Designing a minibinder for L(+)-tartrate dehydratase subunit beta

A proline, the first of two in a row on a loop, sits amid the site addressed here on L(+)-tartrate dehydratase subunit beta, with isoleucines and a lysine nearby. The binder is a 77-residue miniprotein that presents two helices. All structures and binding effects are computed estimates, untested by experiment.

Target sequence: MKKIETPITDDDIEKLKVGDKVSITGTIYTGRDAVLPKLVDLINNKKTAKIPFDIQGIAIMHTAVSEAGVATTTSNKDEIESSIPILAKAGVKIHIGKGKLSKKTVNDLNELNSIFVITPPIAALITHNIKAKKVIMFEEEGIEAIYELKVENIPGIVAIANAKSIFS

Starting binder: MSIKEILKKLYKLIEMLREIAFKFFELEVIFDILVDKLKDEKLEKEFDKQFDEVDSMISKFRKELEKIIKEVEEEEQ

Here is the predicted structure of the unmutated complex.
């Protein structure tokens, strides 16, 4: 299993290929359809000073967060998938979620040196690997707010890298 | 057997459970690929249901094991 520590570098990404088993440790962020378009809007309107963290080298997990841990994970909703290329251009290196993404997204990620990782559907096991959590943006969205998570050894499989998808 | 030795064995069981859970995830990825090729929504929903049930079973087992670990750690105090 290949170990990745945040902040994630271009060199980290270049060593990975579809099917690789990975383990992620450090600080990661969450966001789904309620908040990712809002974050993208701040980026597109050059209002990045309103973003209280450095986007460069982060991972974003496409999930809601409850008191029990991470909950509903999905990536192929239009609002989430359309945000991925813009977030990758802004410096997001790993997008973590579930589902089949479009060919356009596969190609965009390759051009932007970014990847898609799918996580075990066993939420309770992944929730155990979350050591701390706090709301960092859009707290009015509740469980769909952007959370900052301190994680140890979040496991996953590289589903999109190098213009390839595990679904191809 | 010492409390330290018992804890070592319990943490080894946690690690074995993580390995089993990840192997099951690899199987789910294979099924997701196959179901995607078949384009069968009813089969997809049934697979999702079955994998969710196994997820719940593994989660419950892990939580019970962690509860035992905590109880043993408290006795060492």
């Amino acid at each position: 299993m290949k170990k990745i520590e945040t902040p994630i570098t271009d060199d980290d990404i270049e060593k990975l290929k579809v099917g690789d088993k990975v383990s992620i440790t450090g600080t990661i962020y969450t966001g789904r359809d309620a908040v990712l378009p809002k974050l993208v809007d701040l980026i597109n309107n050059k209002k990045t000073a309103k973003i209280p963290f450095d986007i460069q080298g982060i991972a974003i997990m496409h999930t809601a967060v409850s008191e029990a841990g991470v909950a509903t994970t999905t990536s192929n909703k239009d609002e989430i998938e359309s945000s991925i290329p813009i977030l990758a251009k802004a410096g997001v290196k790993i997008h973590i979620g579930k589902g089949k993404l479009s060919k356009k997204t596969v190609n965009d990620l390759n051009e932007l040196n970014s990847i898609f990782v799918i996580t075990p559907p066993i939420a309770a096991l992944i929730t155990h690997n979350i050591k701390a959590k706090k709301v960092i943006m859009f707290e009015e969205e509740g469980i769909e707010a952007i959370y900052e998570l301190k994680v140890e050894n979040i496991p996953g499989i590289v589903a999109i890298a190098n213009a390839k998808s595990i679904f191809s | 057997m010492s409390i330290k030795e018992i804890l070592k064995k319990l943490y080894k069981l946690i690690e074995m459970l993580r390995e089993i859970a990840f192997k099951f995830f690899e199987l789910e990825v294979i099924f997701d690929i196959l179901v995607d090729k078949l384009k069968d929504e009813k089969l997809e929903k049934e697979f999702d249901k079955q994998f969710d049930e196994v997820d719940s079973m593994i989660s419950k087992f892990r939580k019970e094991l962690e509860k035992i670990i905590k109880e043993v750690e408290e006795e060492e105090q």

Every edit is to the binder. Each variant is made from and compared with the running best, initially the starting design.

1. Problem: What happens with proline in place of Val29 and asparagine in place of Asp55? Solution: Predicted affinity falls sharply. Val29, in helix 1, rested on target Ile118, and Asp55, in helix 2, on target Pro121; the variant has no reliable placement. Proline may disrupt the helix, though neither edit is tested alone.

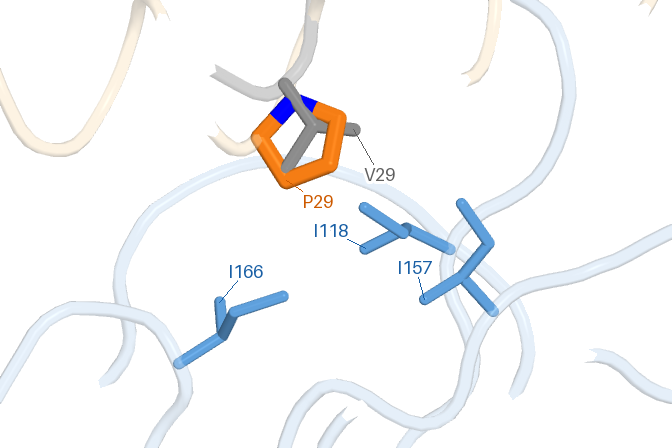
Proline in place of Val29 near target Ile118, Ile157 and Ile166, with the old side chain gray, the new orange and target residues blue. Throughout, dashed lines are the polar contacts of just the one model drawn; a bond that most other predictions lack is treated as absent in the text.

2. Problem: What does tyrosine in place of Phe25 do? Solution: It is expected to reduce affinity greatly. Phe25, in helix 1, lies against target Ile118, Thr119, Pro120, Pro121 and Ile157, whereas the tyrosine variant cannot be docked with confidence. This largely nonpolar patch may lack room or a partner for the hydroxyl.

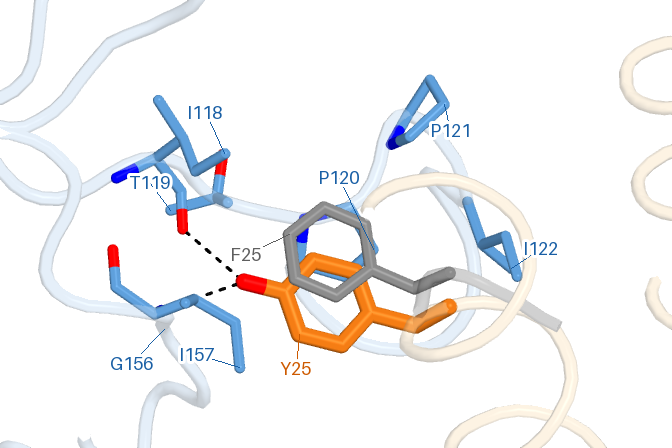
Tyrosine in place of Phe25, beside target Ile118, Pro120, Pro121 and Ile157.

3. Problem: How does the binder fare with aspartate in place of Phe22 and methionine in place of Phe25? Solution: The modelled interface deteriorates badly. Phe22, a turn from Phe25, covered target Met1, Lys21, Pro120, Pro155 and Ile157. Without either ring, no dependable binding arrangement emerges, plausibly because a small acid and a flexible chain cannot cover the same greasy surface.

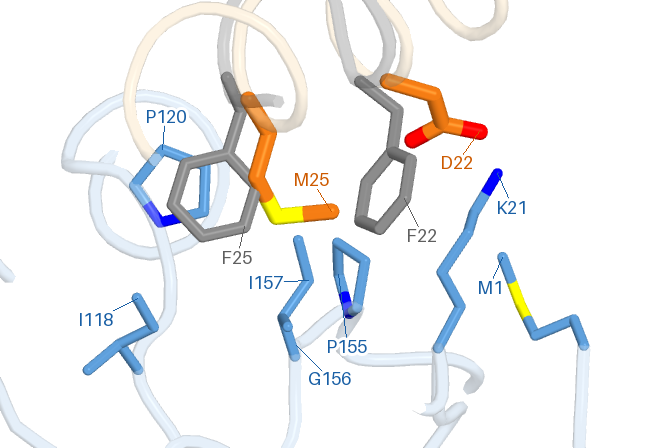
Aspartate in place of Phe22 and methionine in place of Phe25, near target Lys21, Pro120 and Ile157.

4. Problem: What follows from valine in place of Ile33 and aspartate in place of Ser59? Solution: Predicted affinity rises, and this variant becomes the running best. In helix 1, Val33 keeps target Ile166 but gives up Phe167. In helix 2, Ser59 sat against target Ala124, while Asp59 only grazes it and Ile122. Binder Glu26 gains packing against target Lys21, and binder Arg62 loses a backbone hydrogen bond to target Ala124. These shifts do not clearly explain the gain.

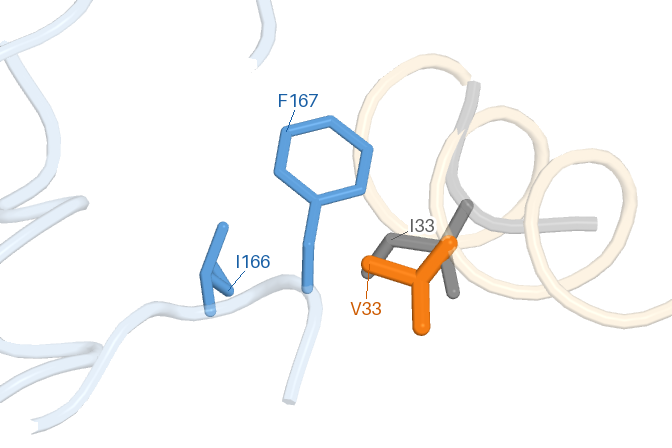
Valine in place of Ile33, beside target Ile166 and Phe167.

5. Problem: What about tyrosine in place of Phe25 with arginine in place of Glu28? Solution: The predicted effect is strongly negative. Glu28 merely brushed target Pro121, while Phe25 was central to the patch, and the variant finds no convincing position. Given variant 2, tyrosine could account for this by itself.

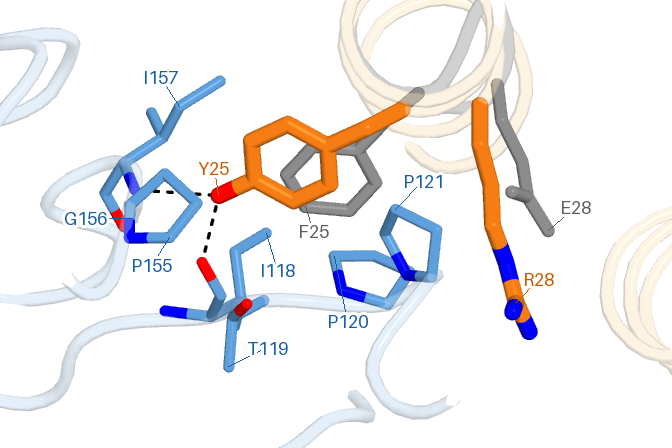
Tyrosine in place of Phe25 and arginine in place of Glu28, near target Ile118, Pro120 and Pro121.

6. Problem: What comes of lysine in place of Glu26 and threonine in place of Asp55? Solution: The variant is far less likely to bind, by the model. Glu26, in helix 1, formed a salt bridge with target Lys21, and Asp55 touched target Ile122; now the docking is uncertain. Repulsion between lysines is a plausible cause, but threonine may contribute.

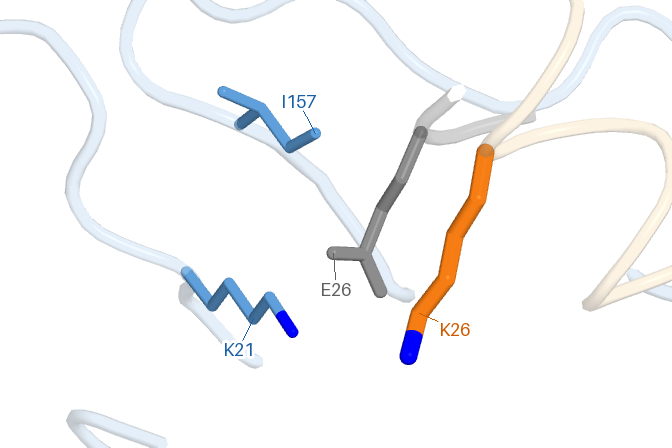
Lysine in place of Glu26, near target Lys21 and Ile157.

7. Problem: How do tyrosine in place of Glu28 and methionine in place of Asp59 perform? Solution: Predicted affinity falls. Tyr28 makes no lasting contact, while Met59 settles against target Ala123 and Ala124. Target His128 gains binder Arg62 but loses its hydrogen bond and packing with binder Arg18, and binder Asp55 leaves target Ile122. The new packing may not repay those losses.

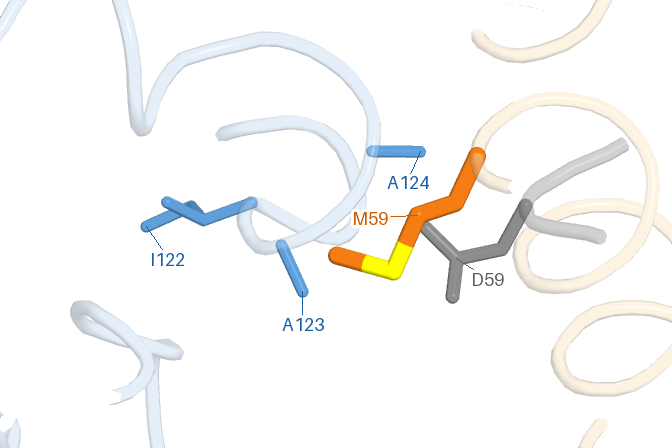
Methionine in place of Asp59, beside target Ile122, Ala123 and Ala124.

8. Problem: What results from methionine in place of Phe22 and lysine in place of Arg62? Solution: The pair is expected to reduce affinity. Met22 keeps target Pro120 and Pro155 and adds Leu125, but loses Met1, Lys21 and Ile157. Lys62, in helix 2, meets target Ala124 as arginine did, so the missing ring seems the likelier cause.

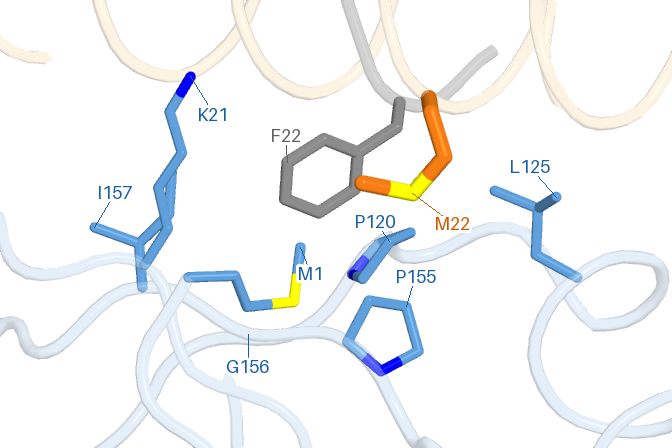
Methionine in place of Phe22, among target Met1, Lys21, Pro120, Leu125, Pro155 and Ile157.

9. Problem: What is the effect of tyrosine in place of Asp55? Solution: The modelled interface improves, and the edit joins the running best. Aspartate touched only target Ile122, whereas tyrosine spans Pro121 too. An aromatic face probably suits these nonpolar loop residues better than a carboxylate, which is costly to take out of water.

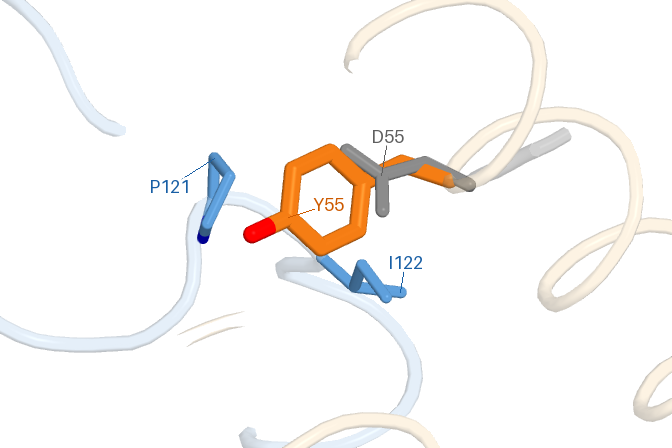
Tyrosine in place of Asp55, beside target Pro121 and Ile122.

10. Problem: What does glutamate in place of Lys4 do? Solution: Predicted affinity is essentially unchanged, and the edit is not kept. Neither side chain, near the start of helix 1, steadily engages the target, which probably explains why reversing the charge matters little.

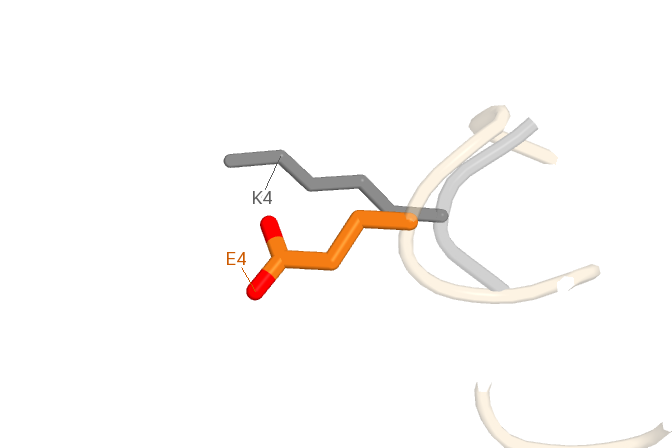
Glutamate in place of Lys4, with no target residue close enough to draw.

11. Problem: What happens with lysine in place of both Asp36 and Arg62? Solution: The predicted effect is strongly negative. Lys36, late in helix 1, still touches target Lys100 and Phe167, but aspartate's salt bridge to Lys100 is gone. Lys62 keeps target Ala124 and loses Leu125. Turning an ion pair into neighbouring positive charges may be the main cost.

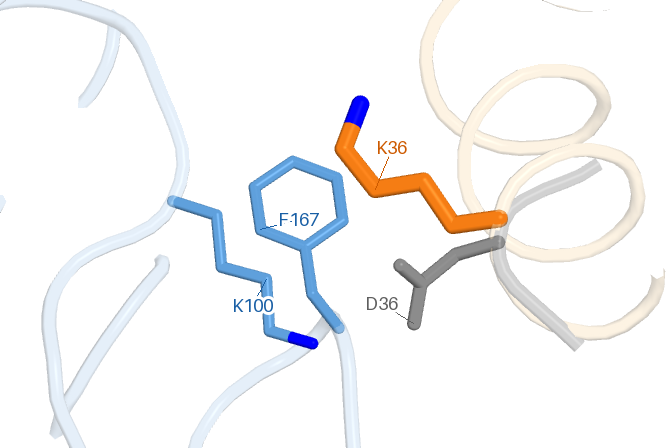
Lysine in place of Asp36, beside target Lys100 and Phe167.

12. Problem: And with lysine in place of both Arg18 and Arg62? Solution: Predicted affinity holds about level, so the running best stays. Lys18, in helix 1, retains the hydrogen bond to target His128 but not the packing. Lys62 keeps target Leu125 and loses Ala124, whose backbone now bonds to binder Asp59. Lysine seems tolerable at 62, pointing further toward positions 22 and 36 in variants 8 and 11.

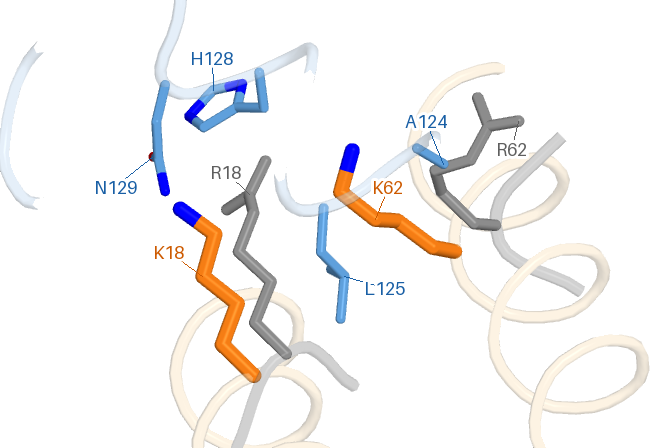
Lysine in place of Arg18 and Arg62, near target Ala124, Leu125, His128 and Asn129.

13. Problem: How does the design respond to arginine in place of Phe22 and tryptophan in place of Glu26? Solution: The modelled interface deteriorates severely. Arg22 abandons the ring's patch around target Pro120 and Pro155, touching only Leu125. Trp26 lies against target Lys21 and Ile157 but cannot form the salt bridge. Binder Val29 also reaches target Ile157, yet these additions apparently fall short of compensating.

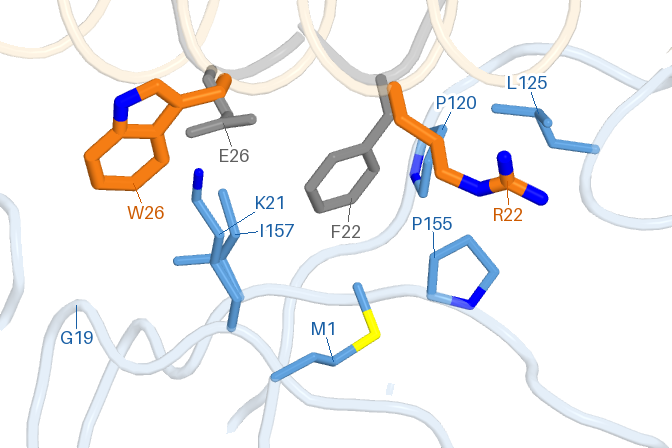
Arginine in place of Phe22 and tryptophan in place of Glu26, near target Lys21, Pro120, Leu125 and Ile157.

14. Problem: What follows from threonine in place of Phe25? Solution: Predicted affinity drops steeply. Threonine retains only target Pro120, losing Ile118, Thr119, Pro121 and Ile157, although binder Glu26 picks up the last. Threonine is probably too small and polar; with the tyrosine result, this suggests a patch selective for both shape and chemistry.

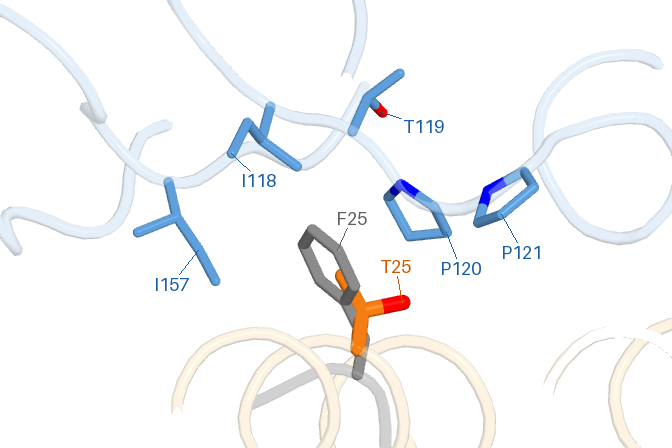
Threonine in place of Phe25, among target Ile118, Thr119, Pro120, Pro121 and Ile157.

15. Problem: What about arginine in place of Ile68? Solution: The predicted effect is neutral, and the edit is left behind. This position late in helix 2 has no persistent target contact with either side chain, so the new charge presumably goes unfelt at the interface.

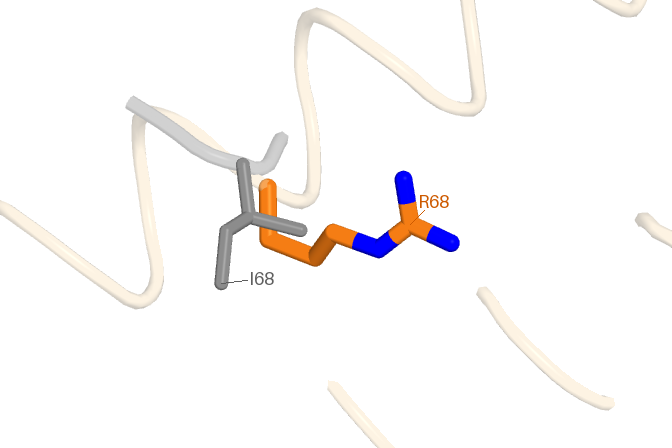
Arginine in place of Ile68, with no target residue within drawing range.

16. Problem: What comes of glutamine in place of Glu26 and lysine in place of Tyr55? Solution: Binding becomes much less likely, by the model, and no trustworthy complex forms. Glutamine lacks the charge that paired with target Lys21, and lysine lacks the ring that covered target Pro121 and Ile122. Either loss could be responsible.

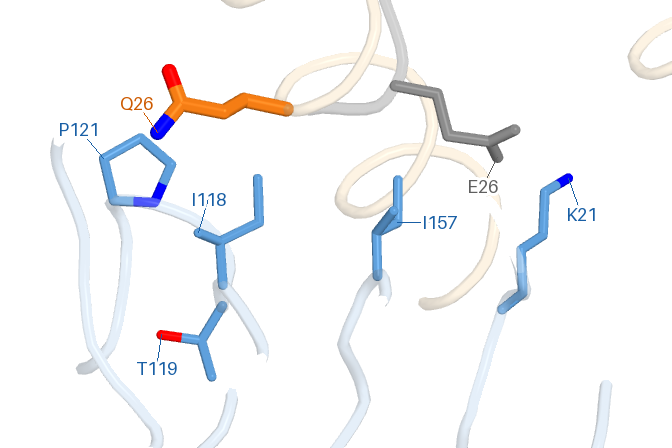
Glutamine in place of Glu26, with target Lys21, Ile118, Pro121 and Ile157.

17. Problem: How do glutamine in place of Asp32 and leucine in place of Arg62 perform? Solution: They are expected to enhance affinity, and both enter the running best. Gln32, in helix 1, still meets target Phe167, and Leu62 still meets target Ala124 and Leu125. Binder Asp59 gains hydrogen bonds to the backbone of target Ala123 and Ala124, and binder Arg18 switches its bond from target His128 to Asn129. Binder Glu26 and Asp36 lose packing against target Lys21 and Lys100, respectively. Uncharged side chains may suit these nonpolar neighbours, but neither edit is isolated.

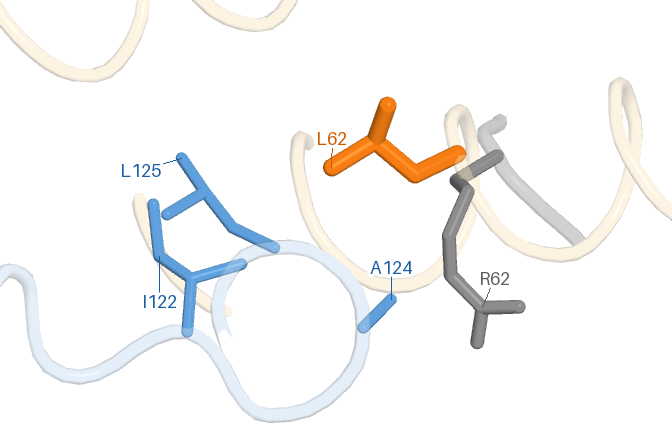
Leucine in place of Arg62, beside target Ile122, Ala124 and Leu125.

The overall best is variant 17, carrying Gln32, Val33, Tyr55, Asp59 and Leu62. Its modelled interface is confident, and its predicted affinity is far above the starting design's.

Final binder: MSIKEILKKLYKLIEMLREIAFKFFELEVIFQVLVDKLKDEKLEKEFDKQFDEVYSMIDKFLKELEKIIKEVEEEEQ

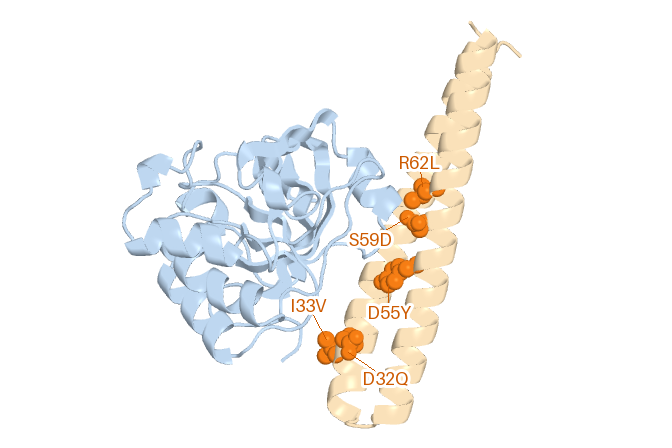
The whole final complex, with the target pale blue, the binder pale orange and side chains that differ from the start as orange spheres.

For this target, the predictions favor phenylalanines at binder positions 22 and 25, covering the patch around target Pro120 and Ile157, with glutamate at 26 pairing with target Lys21. Only position 25 among these is tested alone, but every variant altering any of them fares worse. On helix 2, they favor tyrosine at 55 over target Pro121 and Ile122.

With support only from paired edits, they also favor aspartate at 59 facing the backbone of target Ala123 and Ala124, leucine at 62 against target Ala124 and Leu125, and glutamine at 32 and valine at 33 beside target Phe167. Position 18 appears to suit a long hydrogen-bond donor near target His128 and Asn129.

The predictions argue against tyrosine or threonine at 25 and, less directly, against losing the ring at 22, proline at 29, and lysine at 26 or 36, opposite the target's own lysines.